# Reading a minibinder interface, swap by swap

The target is a Staphylococcus protein with a SarA/SarZ/Rot-like helix-turn-helix domain, a fold found in transcriptional regulators.

Target sequence: MQSPMTQTSESIFYYELHRKQLLNQVKKHYDLKLNDLLFLKHLLACDSTCIPLYQVKRNLTFSLMEVHKSLTTLTDQRIIGKKRSNEDERKVFITLTEEQIEKIKQLLNEFEVLQQNVLQGMN

Starting binder, 84 residues: QLELREEFRRIKERAIRKIEEYERRAPSPAKRRAVRELKEEFLAAVESDDGEEELISSDDPEEKLAEFASFVEFLIDLANDMLQ

This is the structural model for those sequences.
Amino acid sequence: MQSPMTQTSESIFYYELHRKQLLNQVKKHYDLKLNDLLFLKHLLACDSTCIPLYQVKRNLTFSLMEVHKSLTTLTDQRIIGKKRSNEDERKVFITLTEEQIEKIKQLLNEFEVLQQNVLQGMN
Amino acid sequence: QLELREEFRRIKERAIRKIEEYERRAPSPAKRRAVRELKEEFLAAVESDDGEEELISSDDPEEKLAEFASFVEFLIDLANDMLQ
């Protein structure tokens, strides 16, 4: 295993050189964009099964459009849920069932392997 | 094309009016500022590039218009959540 410190500046060029391939593989295997995976990683970090919509926007550096697109994609694929409050119909939450959380963890673990395979091919 | 442009503008204007209503009714200066910043981010997204032209010139302008309407509904939901 090579030390990450010996490839720091080369790592930036390796990522850029392989970025399109990595994005294509993510789309092929998961029908998702890389931003969608980052969105899911953020949701797991919230450590909650019911996350207020504002909290997601506040804690990500995504644009409004990026948050909307990921939320729509992930909800449409039923990877996450969305529900309105019983007390205020206009208040929206992102919801995660136990089954959804485990599937997201599996997906992110599989992505780690995929990423390693793509990046190792250029050494 | 003219009808799609008019509908895009109508949806955008309705969103701005709704957000400005939330801004006026915000219960604190901090929440009013948060809604105002959201409005400014929205305006930057829809006015700083060729968003209308990109929508109209796409392969499926009606689908793009529906996606924009969905984005506006998300924006209104987000603004309401910020007032909590």

The target's site combines a helical surface, including Leu53, Tyr54, Lys57, Leu64, Met65 and His68, with strands and a loop carrying Arg84, Arg90, Lys91 and Val92. The binder faces it with helices 2 and 4.

All structures and outcomes here are computed rather than measured, so real binding may differ. Each round swaps binder residues in the parent sequence, meaning the best design so far.

## Round 1

How would you characterise binding after swapping phenylalanine 42 to serine, phenylalanine 71 to methionine and methionine 82 to glutamine?

Result: Predicted binding is greatly impaired.

In the parent, Phe71 on helix 4 rests against the target's Leu64, Met65 and His68. Phe42 on helix 2 grazes target Leu64, and Met82 meets target Tyr54. The variant has no reliable placement, perhaps because it sheds so much nonpolar surface.

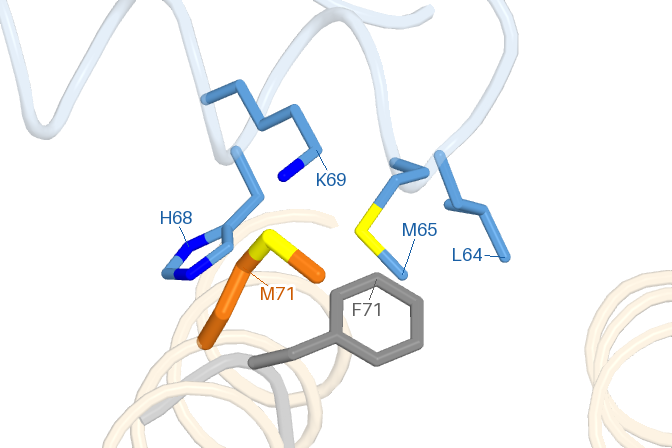
Phenylalanine 71 to methionine, overlaid on the parent's pose near target Leu64, Met65 and His68, with the old side chain gray, the new orange and target residues blue. Only one of the repeated predictions is pictured each time, with dashes for its possible hydrogen bonds; only those that persist from model to model count as bonds in the text.

## Round 2

Where does a variant with phenylalanine 71 to tyrosine and aspartate 77 to phenylalanine rank against the parent sequence?

Result: Far below it in predicted binding.

Asp77 on helix 4 forms a salt bridge with target Arg84, which phenylalanine cannot do, while tyrosine brings a hydroxyl to a largely nonpolar contact. Either could explain why no convincing complex emerges.

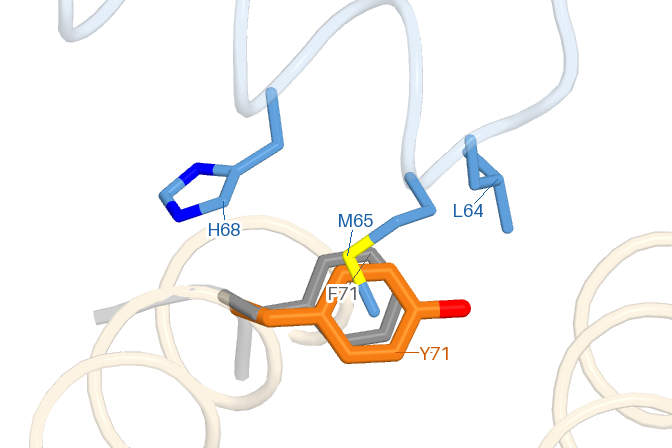
Phenylalanine 71 to tyrosine, beside target Leu64, Met65 and His68.

## Round 3

With glutamate 41 to arginine and phenylalanine 74 to tyrosine, would the binder hold on more firmly?

Result: No, much less firmly, the prediction says.

Glu41 on helix 2 pairs with target Lys57, which arginine could repel. Phe74 on helix 4 nestles among target Leu53, Leu64, Val67, His68 and Leu71, where a hydroxyl may be costly to bury. The variant's position is uncertain.

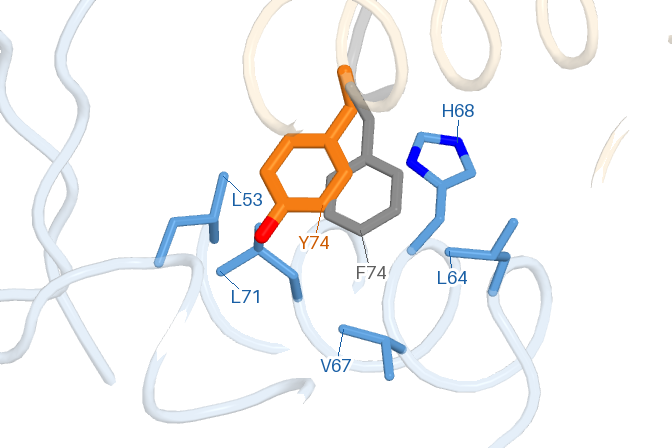
Phenylalanine 74 to tyrosine, overlaid on the parent's pose among target Leu53, Leu64, Val67, His68 and Leu71.

## Round 4

Do phenylalanine 71 to histidine and phenylalanine 74 to arginine make a better or a worse binder?

Result: A far worse predicted binder.

Two neighbouring hydrophobic rings give way to a polar ring and a charge. The target's leucines offer neither a partner, which plausibly explains the lack of a settled pose.

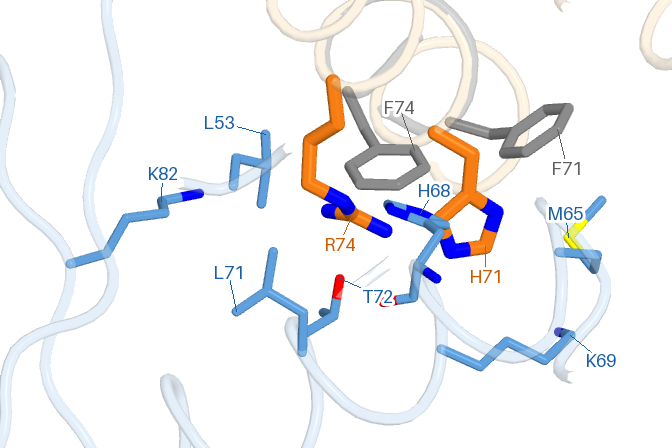
Phenylalanine 71 to histidine and phenylalanine 74 to arginine, overlaid on the parent's pose near target Leu53, Met65, His68 and Leu71.

## Round 5

True or false: phenylalanine 74 to asparagine, aspartate 77 to glutamate and aspartate 81 to phenylalanine would outperform the parent sequence.

Result: False; the variant is expected to underperform badly.

Asp81 on helix 4 hydrogen-bonds to the backbone of target Leu53 and Tyr54, which a phenyl ring cannot. Asparagine probably underfills the pocket around position 74. With no trustworthy complex, we cannot judge the milder glutamate swap.

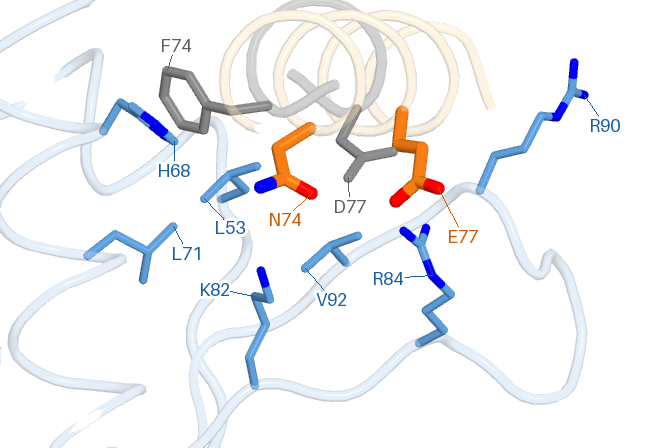
Phenylalanine 74 to asparagine and aspartate 77 to glutamate, overlaid on the parent's pose near target Leu53, Leu71 and Arg84.

## Round 6

What becomes of binding with glutamate 67 to aspartate and glutamine 84 to threonine?

Result: Predicted binding is essentially unchanged.

Position 67 on helix 4 only brushes target His68, before and after. At the binder's tail, Thr84 keeps the contact with target Lys91 and adds a hydrogen bond, without evident benefit. The parent stays.

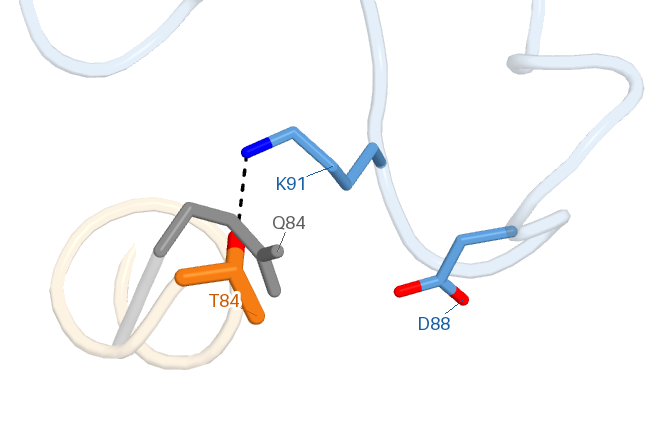
Glutamine 84 to threonine, beside target Asp88 and Lys91.

## Round 7

How should glutamate 41 to leucine with methionine 82 to tryptophan rank against the parent sequence?

Result: Well below it, by prediction.

Leucine cannot reproduce Glu41's bonds to target Lys57 and the Leu64 backbone, and tryptophan may be too bulky beside target Tyr54. Both are inferences, since the variant docks nowhere convincingly.

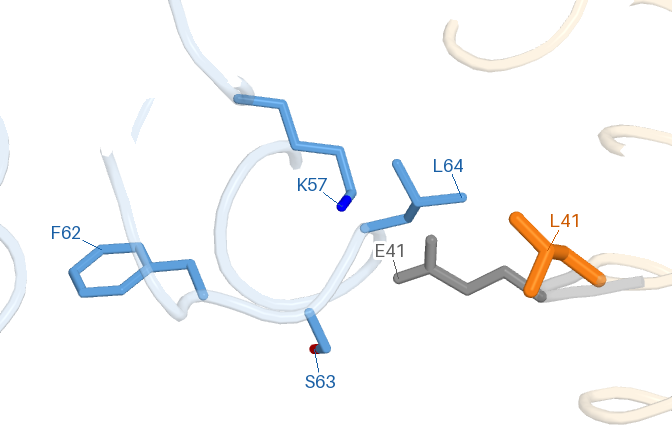
Glutamate 41 to leucine, near target Lys57 and Leu64.

## Round 8

Would phenylalanine 71 to alanine and asparagine 80 to threonine tighten the binder's grip?

Result: No, the modelled grip is far weaker.

Alanine removes the ring covering target Leu64, Met65 and His68. Asn80 on helix 4 hydrogen-bonds to the backbone of target Arg90, and branched threonine may not reach it. No dependable pose remains to separate these effects.

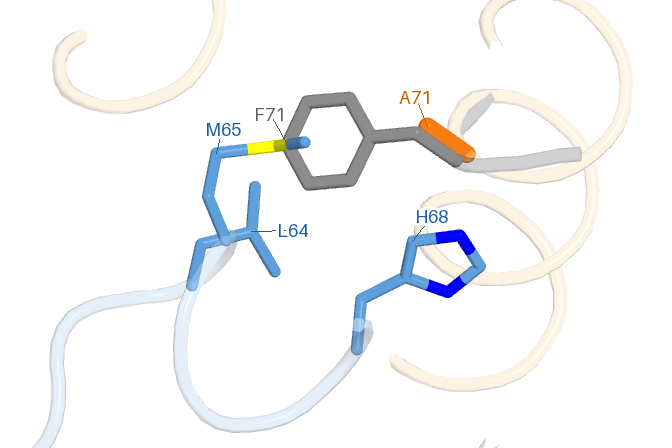
Phenylalanine 71 to alanine, beside target Leu64, Met65 and His68.

## Round 9

Is the binder better or worse for phenylalanine 74 to asparagine and aspartate 81 to leucine?

Result: Much worse, as computed.

Again the placement is unresolved, this time with Asp77 intact. A polar group facing the target's hydrophobic pocket and a nonpolar one facing its backbone both look mismatched.

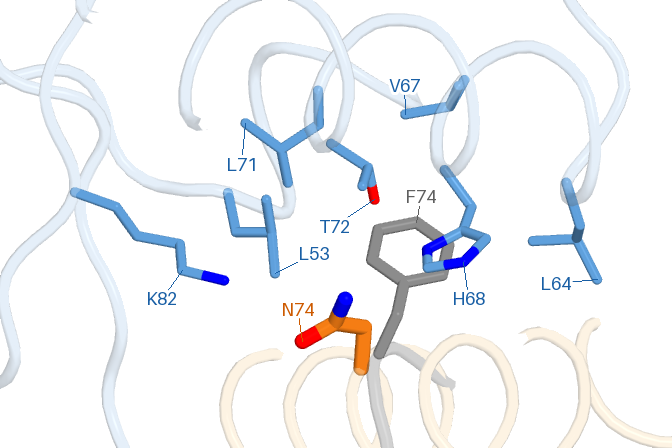
Phenylalanine 74 to asparagine, overlaid on the parent's pose among target Leu53, Leu64, Val67 and Leu71.

## Round 10

True or false: phenylalanine 42 to tyrosine, phenylalanine 71 to leucine and aspartate 81 to alanine would beat the parent sequence.

Result: False; the variant is predicted to underperform.

Tyr42 still just grazes target Leu64. The binder's Leu71 keeps target Met65 and His68 but loses Leu64, which binder Leu75 now touches. Ala81 gives up the backbone hydrogen bonds, and Asn80 loses its own to target Arg90. A new bond from binder Ser70 to target His68 apparently cannot compensate.

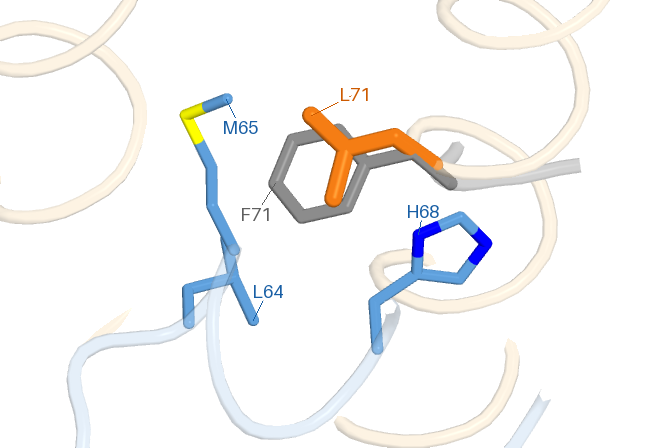
Phenylalanine 71 to leucine, beside target Leu64, Met65 and His68.

## Round 11

How would you describe binding after glutamate 41 to arginine, phenylalanine 71 to leucine and phenylalanine 74 to tyrosine?

Result: Severely impaired, in the prediction.

Leucine at 71 still allowed a pose in round 10, but none is credible here. Suspicion falls on the other two swaps, which fared as poorly in round 3.

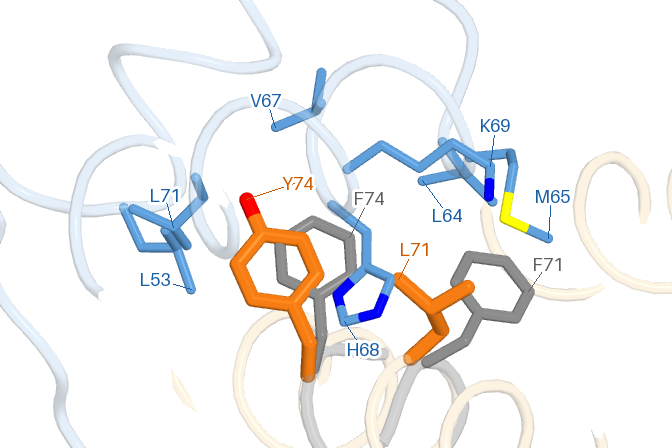
Phenylalanine 71 to leucine and phenylalanine 74 to tyrosine, overlaid on the parent's pose near target Leu53, Leu64, Met65 and His68.

## Round 12

Where would you rank leucine 38 to phenylalanine, glutamate 41 to asparagine and asparagine 80 to threonine?

Result: Far below the parent sequence in computed binding.

Leu38 and Glu41 on helix 2 both lean on target Leu64. A larger ring might crowd it, shorter asparagine might fall out of reach, and Thr80 again risks the bond to target Arg90. No clear pose tells us which matters.

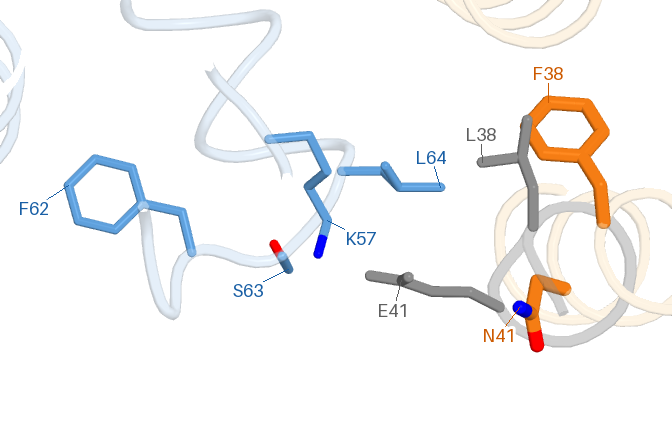
Leucine 38 to phenylalanine and glutamate 41 to asparagine, near target Lys57 and Leu64.

## Round 13

Given glutamate 41 to arginine, phenylalanine 42 to tyrosine and phenylalanine 74 to methionine, would the binder hold more firmly?

Result: No, it is expected to hold far less firmly.

Methionine is hydrophobic but lacks Phe74's flat, rigid shape. Yet Arg41 could again clash in charge with target Lys57, so the loss of a reliable pose has more than one suspect.

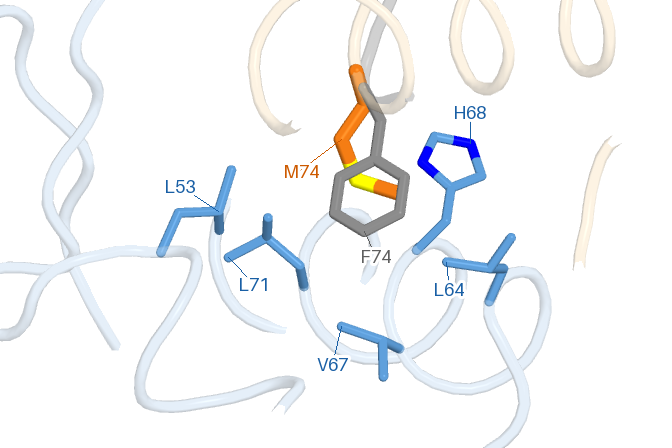
Phenylalanine 74 to methionine, overlaid on the parent's pose among target Leu53, Leu64, Val67, His68 and Leu71.

## Round 14

Do glutamate 41 to glutamine, alanine 45 to serine and glycine 51 to valine yield a better or a worse binder?

Result: A better predicted binder.

Gln41 stays against target Leu64 but loses the salt bridge and backbone hydrogen bond, so neither seems essential. Unlike arginine, leucine or asparagine, it keeps both glutamate's length and a polar tip. Ser45 on helix 2 and Val51 on helix 3 make no lasting target contact here, while binder Ser70 gains a hydrogen bond to target His68. These contacts do not fully explain the gain. All three swaps enter the parent sequence.

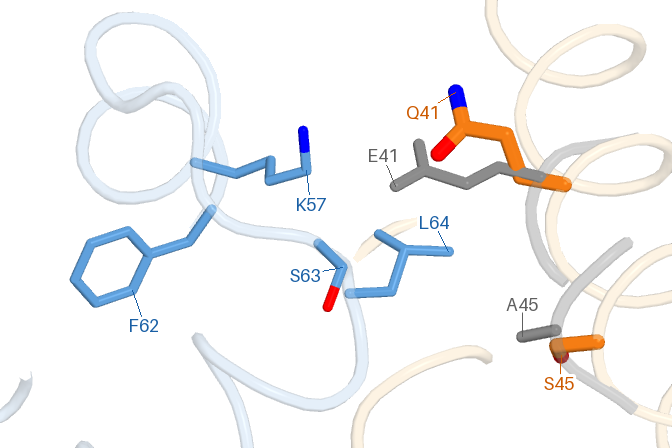
Glutamate 41 to glutamine and alanine 45 to serine, near target Lys57 and Leu64.

## Round 15

True or false: glutamate 73 to glutamine with methionine 82 to isoleucine would outperform the parent sequence.

Result: True, it is predicted to do so.

In this parent, Met82 no longer touches the target consistently. Ile82 settles against target Tyr54, perhaps suiting it better than polar glutamine or bulky tryptophan. Gln73 on helix 4 just reaches target Arg84. Binder Phe71 loses a backbone hydrogen bond to target His68, and Asp81 its packing against target Leu53. Both swaps carry forward and share the credit.

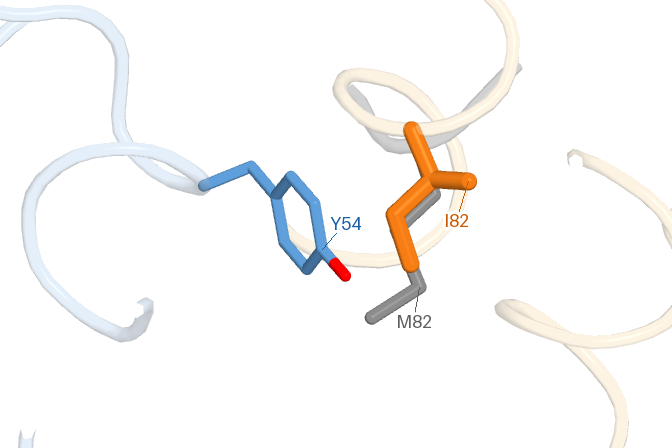
Methionine 82 to isoleucine, beside target Tyr54.

## Round 16

How does binding respond to glutamine 1 to serine, serine 70 to alanine and aspartate 81 to glutamate?

Result: Modelled binding is about the same.

Position 1 is away from the interface. Ala70 on helix 4 loses the hydrogen bond to target His68. Glu81 loses the bond to target Tyr54's backbone but lies against Pro52 and Tyr54, possibly an even trade. The parent stays.

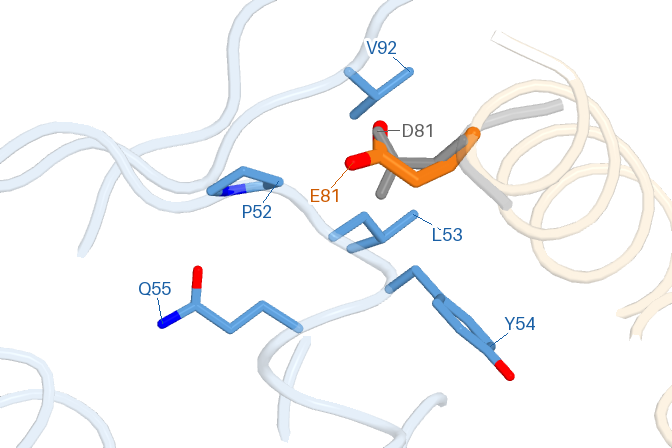
Aspartate 81 to glutamate, near target Pro52, Leu53 and Tyr54.

## Round 17

How do leucine 2 to serine, alanine 34 to leucine and aspartate 49 to asparagine rank against the parent sequence?

Result: Above it in predicted binding.

On helix 2, Leu34 presses against target Tyr54, which alanine scarcely reached, and neutral Asn49 gains contact with target Met65. Ser2 on helix 1 stays clear of the target. The extra packing plausibly helps, though no swap is isolated. All three are kept.

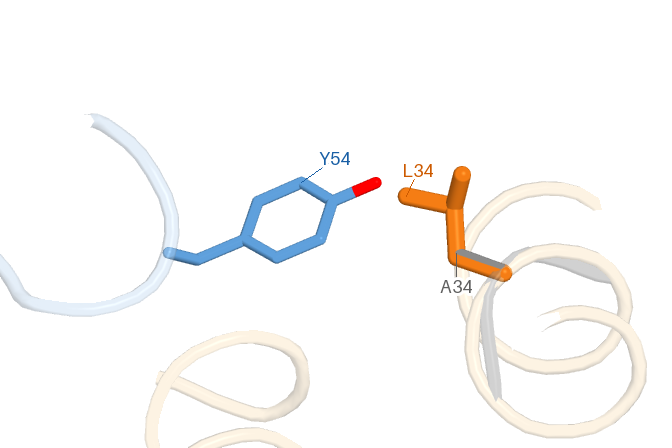
Alanine 34 to leucine, beside target Tyr54.

## Round 18

With arginine 14 to aspartate and asparagine 80 to aspartate, would the binder hold on more firmly?

Result: No, about as firmly as before, by prediction.

Position 14 on helix 1 makes no stable target contact either way. Asp80 stays against target Arg90 but loses the backbone hydrogen bond, and no salt bridge appears. That bond looks dispensable, so its loss alone is unlikely to explain the Thr80 variants. The parent stays.

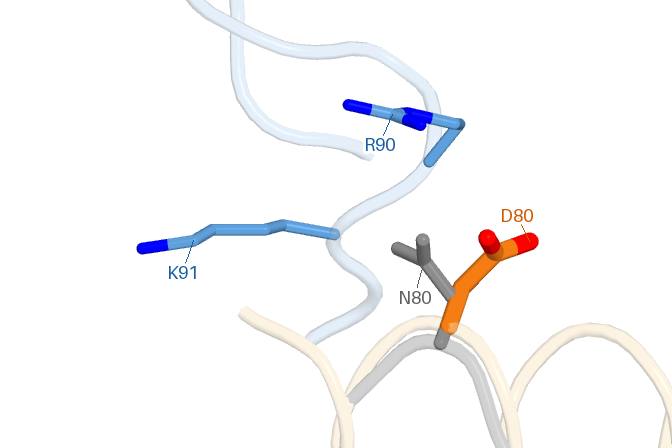
Asparagine 80 to aspartate, beside target Arg90 and Lys91.

## The resulting design

The best design combines the swaps of rounds 14, 15 and 17 and is predicted to bind far better than the starting one.

Final sequence: QSELREEFRRIKERAIRKIEEYERRAPSPAKRRLVRELKEQFLASVESNDVEEELISSDDPEEKLAEFASFVQFLIDLANDILQ

Its modelled interface is confident, and now also shows Gln41 hydrogen-bonding to target Lys57 and Val51 touching target Met65.

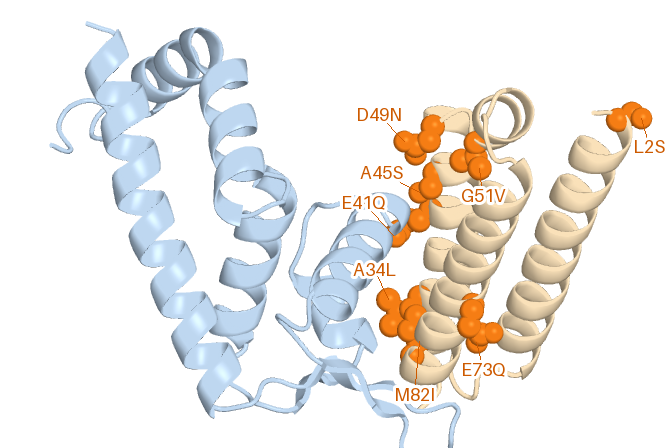
The whole final complex, with the target pale blue, the binder pale orange and side chains that differ from the start as orange spheres.

## What does this target want?

The predictions favor a hydrophobic centre on helix 4: binder Phe74 among the target's Leu53, Leu64, Val67, His68 and Leu71, Phe71 over its Leu64, Met65 and His68, and Leu78 against its Leu53, Tyr54 and Lys57. Every variant replacing Phe71 or Phe74 ranks lower, although each carries other swaps too.

Around that centre, they favor medium aliphatic side chains at binder positions 34 and 82 against target Tyr54, Leu38 and a polar Gln41 against target Leu64, and Asn49 and Val51 by target Met65. They also favor keeping Asp77 paired with target Arg84, an acid at binder position 81, and asparagine or aspartate at 80.

The predictions argue against smaller or more polar replacements for the two phenylalanines, a positive charge at binder position 41, nonpolar residues at 77 or 81, and tryptophan or glutamine at 82.